User: The target is a DinB-like domain-containing protein from Bacillota.

Target sequence: MSDDNSQNSIDSLHNAFNFQLDISWQMLQIHLKGLGDEECLWRPSSKGLHVVNELGIWKADWPDSEDYDIGPSSIAWITWHIIFWWSMVFDYSFGNGTLTREDIHWPGDMIVVREKIKQLYDDWKNRLAMVSDEEFLSCEKTKWPFEERPLYELAAWLNLELMKNASEIGYCRFLYASRKY

Starting minibinder sequence: MSEAFERAVEAVLEASDGDEPAAIVGLVVVVAAETPGSSGKSMRLFLDLLDRLRANPRFRFRRR

The predicted pose of the binder on its target:
Amino acid sequence: MSDDNSQNSIDSLHNAFNFQLDISWQMLQIHLKGLGDEECLWRPSSKGLHVVNELGIWKADWPDSEDYDIGPSSIAWITWHIIFWWSMVFDYSFGNGTLTREDIHWPGDMIVVREKIKQLYDDWKNRLAMVSDEEFLSCEKTKWPFEERPLYELAAWLNLELMKNASEIGYCRFLYASRKY
Amino acid sequence: MSEAFERAVEAVLEASDGDEPAAIVGLVVVVAAETPGSSGKSMRLFLDLLDRLRANPRFRFRRR
């Protein structure tokens, strides 16, 4: 066993990541409150990332560019982006590793979007709570996108992306509210 | 990378005082602020910072 500082650091990782996840989740819930379908499908930029309905299936853009000149993404796309990362990471860390980007569709409306994101959050949080210290430090569960890196680094990455996406949704709601100006 | 970004990184590392979880939590915030609208840029930057953290002797063994 490592000395007390090493063991305390492992315990601190679990606590810190759970705290950061909870804060990022609460930020997301604040910005999703009252958000309806018309708002989430509104495009702040005609060049921005968005979702497209093709014969009843909502497919999301994949970026050719992330430069400022394409403008902000729609909220629909941002919610798809959350679903994409969490679904892929969960599958490649704990599942069969068979999902592709093209398998992951935007659910079609904000009721189902909220349900899907809640399901992913619950699954991820529950699975992390069951992770042993050995597994949390192991590189065996990080086949994609973080090959040969500890699982806790991937957990931190998901917190980073959730925090960004929650804030981006909030800002897009300001843009929507002022769109006629 | 800008001088301001590097100073923010060093401030996080200094404030964390060898506590790796605190450093990672802080680096998450610094990277998020640096890379609006881009998962690709944030992933590359975050992994680079994690590599720097892992190589930093203040954090490798965490002995005090």
């Amino acid at each position: 066993m490592s000395d007390d500082n090493s063991q305390n650091s492992i315990d601190s990782l679990h606590n810190a990541f759970n705290f950061q996840l909870d804060i990022s989740w609460q930020m997301l819930q604040i910005h999703l409150k009252g958000l309806g379908d018309e708002e989430c499908l509104w495009r702040p930029s005609s060049k921005g990332l968005h979702v497209v309905n093709e014969l009843g299936i909502w497919k999301a853009d994949w970026p050719d560019s992330e430069d400022y000149d394409i403008g902000p993404s729609s909220i629909a796309w941002i919610t798809w982006h959350i679903i994409f990362w969490w679904s892929m990471v969960f599958d490649y860390s704990f599942g069969n590793g068979t999902l592709t980007r093209e398998d992951i569709h935007w659910p079609g409306d904000m009721i189902v979007v909220r349900e899907k994101i809640k399901q992913l959050y619950d699954d991820w949080k529950n699975r992390l709570a069951m992770v042993s210290d050995e597994e949390f430090l192991s590189c065996e569960k990080t086949k994609w996108p973080f090959e040969e890196r500890p699982l806790y680094e991937l957990a931190a990455w998901l917190n980073l992306e959730l925090m960004k996406n929650a804030s981006e949704i909030g800002y897009c709601r300001f843009l929507y509210a002022s769109r006629k100006y | 990378m800008s001088e301001a970004f590097e100073r923010a990184v060093e401030a996080v590392l200094e404030a964390s005082d060898g506590d790796e979880p605190a450093a990672i939590v802080g680096l998450v915030v610094v990277v998020a602020a640096e890379t609006p609208g881009s998962s690709g840029k944030s992933m590359r930057l975050f992994l680079d910072l994690l590599d720097r953290l892992r190589a930093n002797p203040r954090f490798r063994f965490r002995r005090r």

Advisor: All structures and outcomes here are computed predictions, untested by experiment.

User: Binder helix 3 meets target W85, P145, F146 and W157 through M43, and target A156, W157 and L160 through F46. True or false: M43W+F46R would boost predicted affinity.

Advisor: False; predicted affinity falls sharply, and no reliable complex emerges. Arginine probably puts a charge into a hydrophobic patch, and tryptophan may crowd the neighboring rings, but their effects can't be separated.

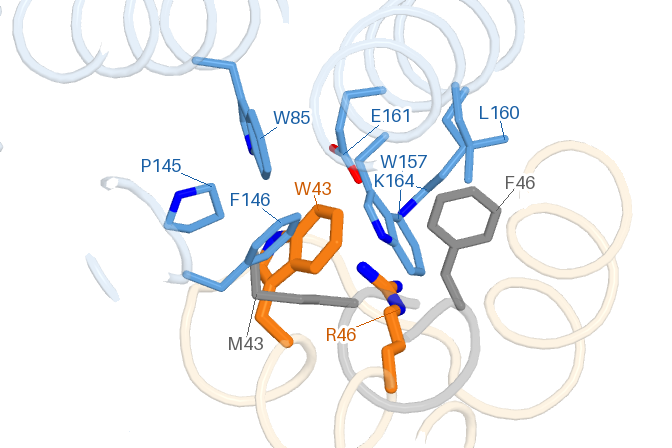
M43W+F46R near target W85, F146, W157 and L160, with old side chains gray, new ones orange and target residues blue. Here and below, any dashes link polar atoms that lie close in one sampled model; a bond that most other predictions lack is treated as absent in the text.

User: V25, in binder helix 2, touches target A16 and makes a backbone hydrogen bond to target Q20. Is V25F predicted to bind better or worse than the parent sequence?

Advisor: Worse, as modelled. The ring reaches target A16 and Q20, but the hydrogen bond disappears. Binder P21 also loses target S12, and binder V28 loses target Q20 and A156, suggesting that the extra bulk pushes the helix away.

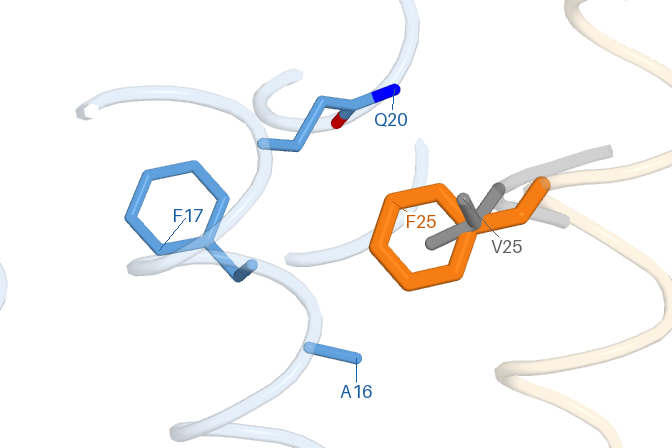
V25F beside target A16, F17 and Q20.

User: S39, in binder helix 3, hydrogen-bonds to target H81 and touches target W85. Does S39Y weaken predicted binding?

Advisor: Yes, it is a weaker binder in the model. Tyrosine rests against target W77 and H81, and the backbone at binder 39 and 40 bonds to target E66. These gains apparently don't repay the loss of serine's hydrogen bond and W85 contact.

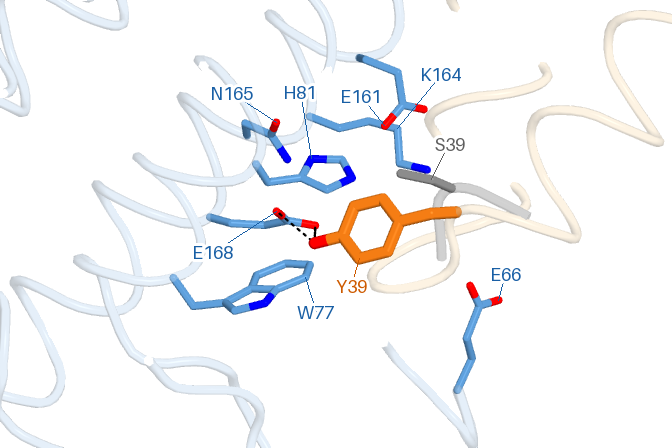
S39Y near target E66, W77 and H81.

User: The backbone of binder loop residue G37 hydrogen-bonds to target E168. True or false: G37E would raise predicted affinity.

Advisor: False; computed affinity goes down. Glutamate only grazes target K164, the E168 bond is gone, and binder A32 and T35 lose their hold on K164. The loop may need glycine's flexibility, and an acid is likely unwelcome near E168.

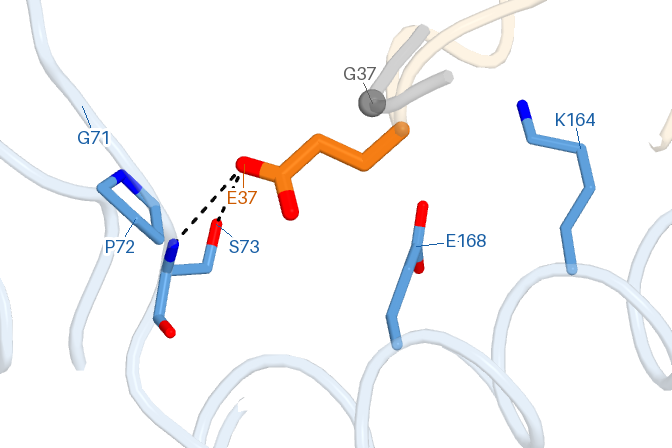
G37E near target K164 and E168.

User: Would S39L, replacing the serine beside target H81 and W85, bind better or worse in the model?

Advisor: Worse than the parent sequence, by prediction. Leucine lies against target P63 and E66 instead. Like tyrosine, it gives up serine's contacts, so this spot seems to suit a small polar residue.

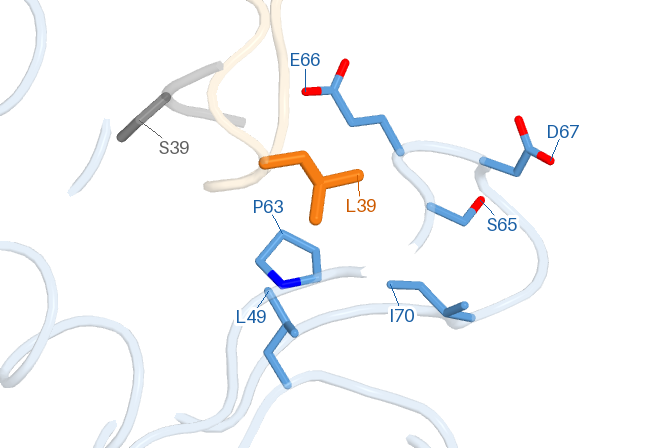
S39L near target P63 and E66, with the old binder overlaid on the new pose.

User: P21, in binder helix 2, touches target S9, S12 and L13, while binder M43 sits among target W85, P145, F146 and W157. Does P21A+M43Q weaken predicted binding?

Advisor: No, predicted binding is stronger, and this becomes the parent sequence. Alanine keeps target S12 and L13, and glutamine keeps target F146 and W157. Binder V29 now reaches target M163, while binder K41 and R44 engage target E66. Glutamine may suit a partly exposed aromatic edge, and alanine may let the helix settle, but neither can be credited alone.

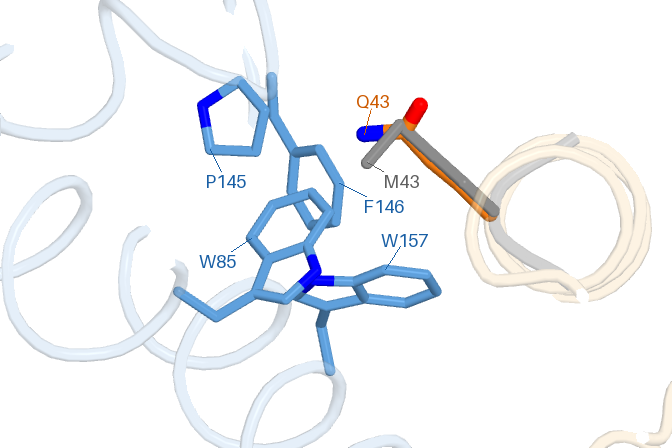
M43Q beside target W85, P145, F146 and W157.

User: Binder V29 touches target M163, and L50, in binder helix 3, touches target E153. True or false: V29T+L50K would boost predicted affinity.

Advisor: False; predicted affinity plunges, with no dependable binding mode. Lysine could pair with target E153, but target R149 is also close. Both mutations make a hydrophobic contact more polar, which may be the cost.

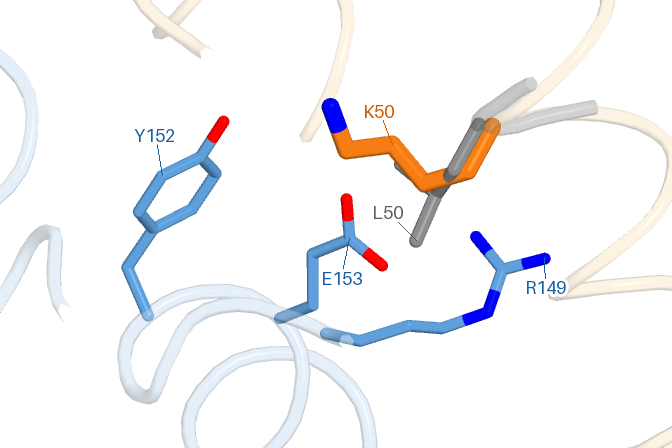
L50K near target R149, Y152 and E153.

User: Binder L47 lies against target F146 and R149, one turn from binder L50 and its contact with target E153. Is L47W+L50N predicted to bind better or worse?

Advisor: Far worse in the model, which finds no convincing placement. Tryptophan may be too large, or asparagine too short and polar. Both candidates that replace L50 fare badly, though each carries another mutation.

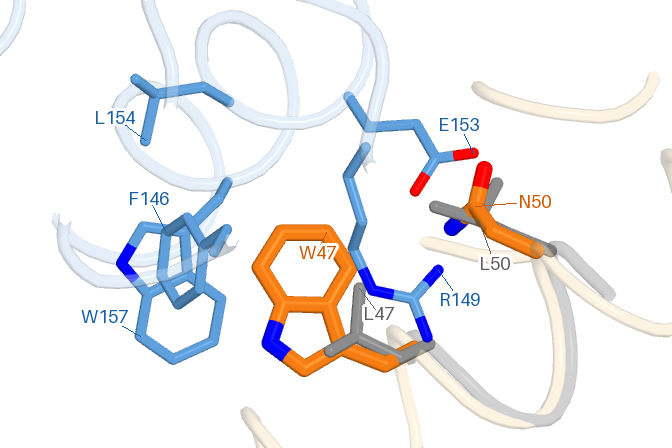
L47W+L50N near target F146, R149, E153 and W157.

User: A32, in binder helix 2, touches target L160 and K164, and binder R44 forms a salt bridge with target E66. Does A32E+R44N weaken predicted binding?

Advisor: Yes, predicted binding is much weaker, and the complex is too uncertain to describe. Asparagine cannot keep the salt bridge, and glutamate probably forces a larger, charged group against target L160. Either could be responsible.

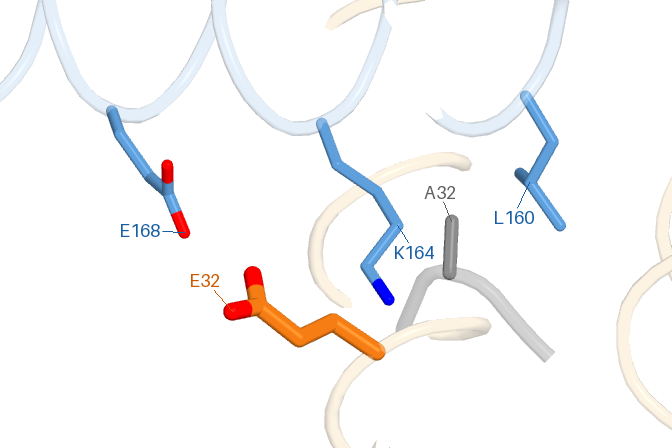
A32E near target L160, K164 and E168.

User: Binder S39 now touches target W85 and W157, while the terminal R64 has no lasting contact. True or false: S39A+R64M would raise predicted affinity.

Advisor: False; modelled affinity drops. Alanine keeps both tryptophan contacts and methionine finds no partner, but binder V25 and V28 lose their grip around target A16 and Q20. The local contacts don't explain that distant shift.

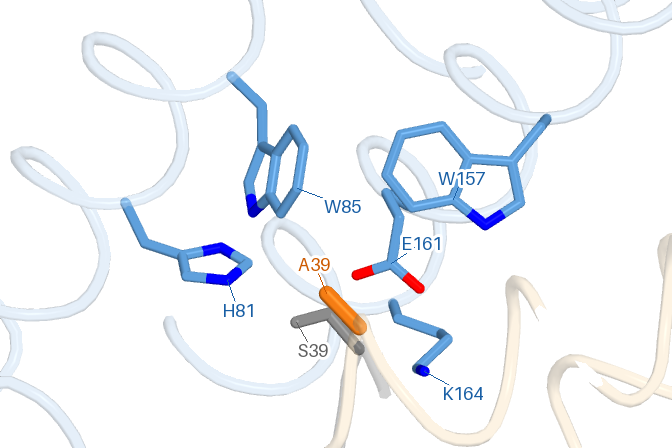
S39A near target H81, W85, W157 and E161.

User: E20, in binder helix 2, hydrogen-bonds to target Y152, and binder F46 covers target A156, W157 and L160. Is E20D+F46L predicted to bind better or worse?

Advisor: Better, by prediction, so it becomes the parent sequence. Aspartate has no stable partner, while leucine keeps phenylalanine's contacts. Binder Q43 gains target P145, binder F61 gains target L13, and binder S39 trades the tryptophans for a backbone bond to target E66. A smaller hydrophobic residue at 46 may seat the helix better, though E20D could also contribute.

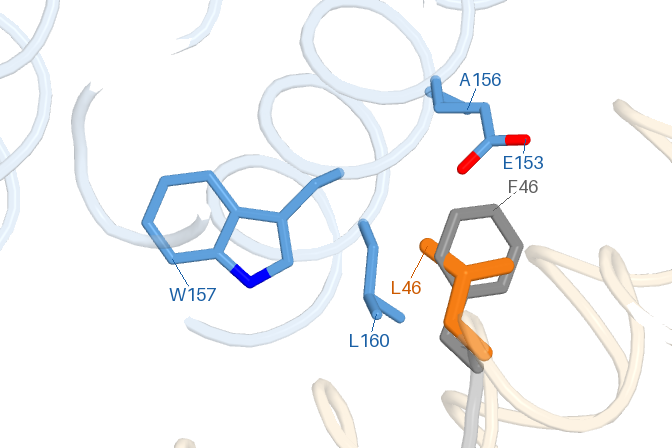
F46L beside target A156, W157 and L160.

User: V31, in binder helix 2, rests against target L160. Does V31D weaken predicted binding?

Advisor: Yes, drastically, and the model no longer places the binder reliably. Burying an acid against leucine probably strips away its water without supplying a partner. This lone mutation argues for keeping position 31 hydrophobic.

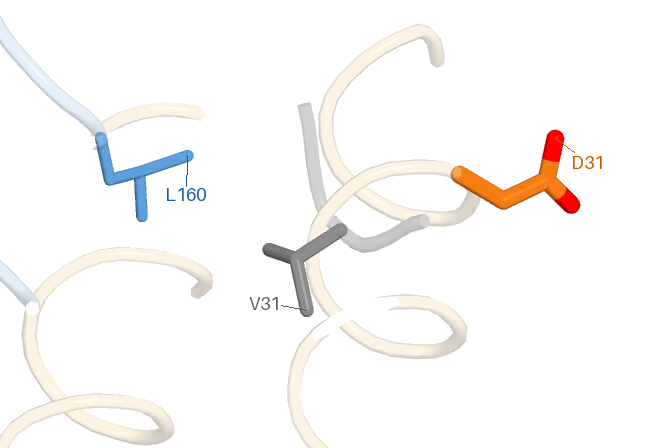
V31D near target L160, with the variant overlaid on the earlier design's pose.

User: F61, in the binder's tail, touches target S9, I10, L13 and Y152, with a backbone hydrogen bond to Y152. True or false: F61M would boost predicted affinity.

Advisor: False; predicted affinity stays about level, and the parent sequence is kept. Methionine touches the same residues but loses the hydrogen bond, while binder R60 and R63 gain contacts. A flexible hydrophobic chain can apparently stand in for the ring.

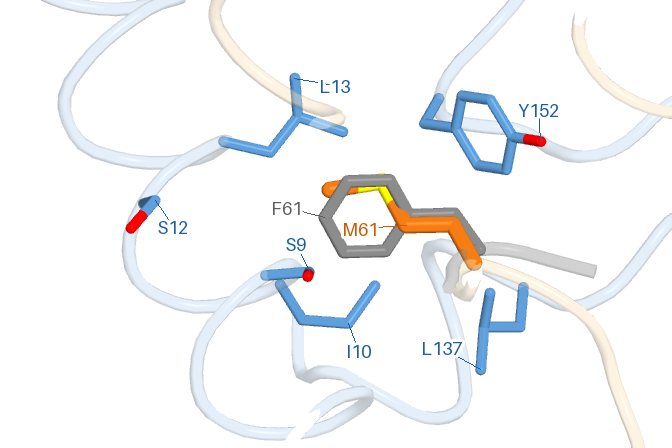
F61M among target S9, I10, L13 and Y152.

User: Binder V25 now meets target A16, F17 and Q20, keeping its backbone bond to Q20. Is V25T predicted to bind better or worse?

Advisor: Worse, as computed, although threonine preserves all those contacts. It has valine's shape, so the likely cost is a hydroxyl in a largely nonpolar spot. Together with V25F, this suggests that both size and hydrophobicity matter here.

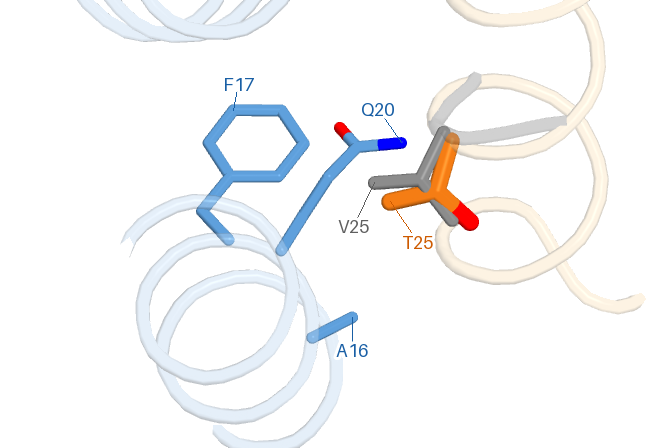
V25T beside target A16, F17 and Q20.

User: Binder F61 sits against target S9, I10, L13 and Y152, and binder R64 just brushes target L137. Does F61Q+R64Y weaken predicted binding?

Advisor: Yes, it is modelled as weaker. Tyrosine gains a footing on target L137, C139 and P150, but glutamine holds no steady contact. Since methionine is tolerated at 61, lost hydrophobic packing is the likelier cause, though the mutations come together.

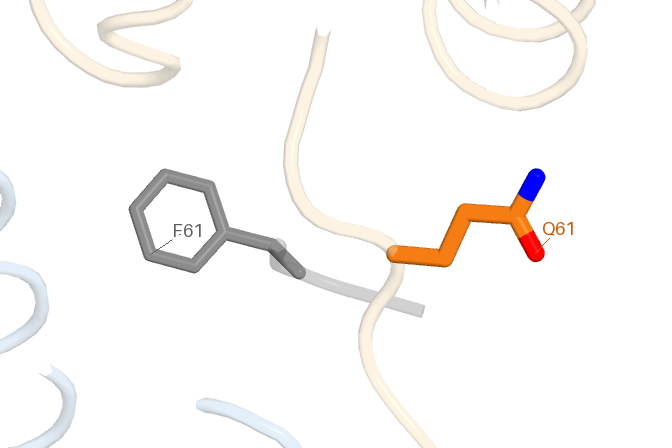
F61Q, with the old binder overlaid on the new pose and no target residue near enough to draw.

User: Binder loop residue S38 hydrogen-bonds to target E66 and, through its backbone, to target K164. D51, in binder helix 3, forms a salt bridge with target R149. True or false: S38D+D51E would raise predicted affinity.

Advisor: False; predicted affinity falls steeply, leaving no trustworthy pose. Aspartate probably repels target E66, although the longer glutamate might also disturb the salt bridge.

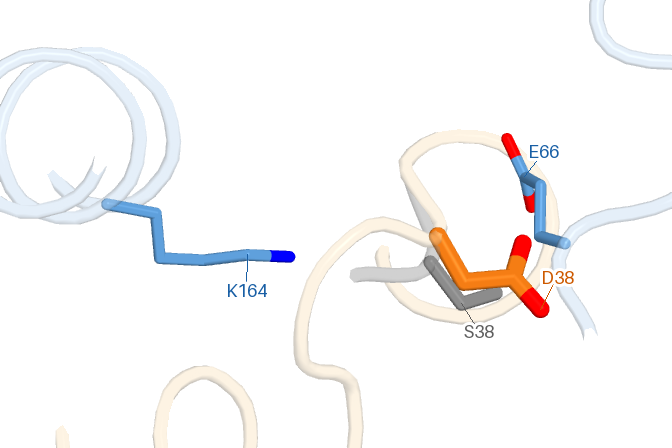
S38D near target E66 and K164.

User: Is S38K, replacing that serine bonded to target E66 and K164, predicted to bind better or worse?

Advisor: Better than the parent sequence in the model, and it is carried forward. Lysine hydrogen-bonds to the backbone of target E66 and lies along E66 and target Y68. Binder G40 also bonds to E66, and binder R63 forms a salt bridge with target E134. A long, positive side chain plausibly suits this acidic loop.

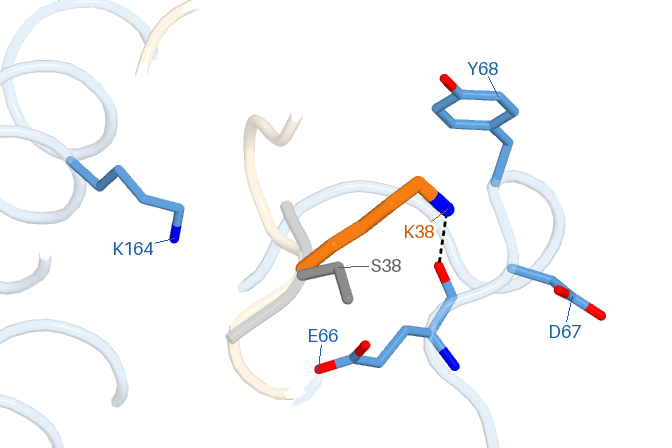
S38K beside target E66, D67, Y68 and K164.

User: Which design is best overall, and what does this target want from a binder?

Advisor: The best carries E20D+P21A+S38K+M43Q+F46L. It is predicted to bind far better than the start, with a confidently modelled interface.

Final sequence: MSEAFERAVEAVLEASDGDDAAAIVGLVVVVAAETPGKSGKSQRLLLDLLDRLRANPRFRFRRR

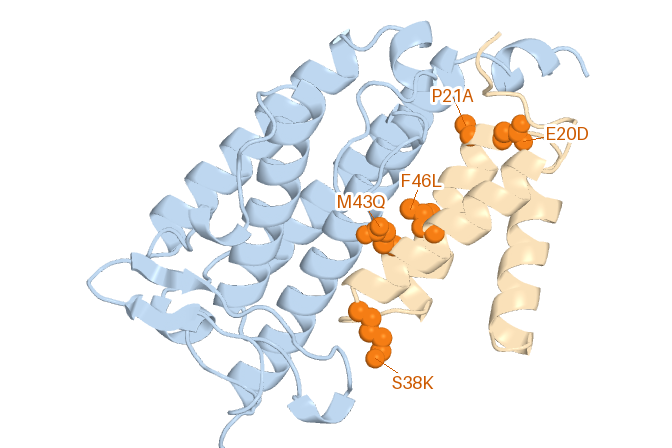
The final complex, with the target pale blue, the binder pale orange and side chains differing from the start as orange spheres.

The predictions favor a core of modestly sized hydrophobic residues. Binder I24 and V25 cover the area around target F17, while binder V28, V31 and L46 surround target L160. Binder L47 and L50 extend the core toward target F146 and E153, and phenylalanine or methionine at binder 61 covers target L13 and Y152.

Around the core, they favor lysine at binder 38 beside target E66, glycine at 37 and serine at 39. Binder Q43 is accommodated against target F146 and W157, and binder D51 and R54 pair with target R149 and E153.

They disfavor extra bulk or polarity at binder 25, large side chains at 39, and acids at 31 or 37. Paired mutations also caution, less firmly, against acids at 32 or 38, arginine at 46, and polar residues at 50 or 61.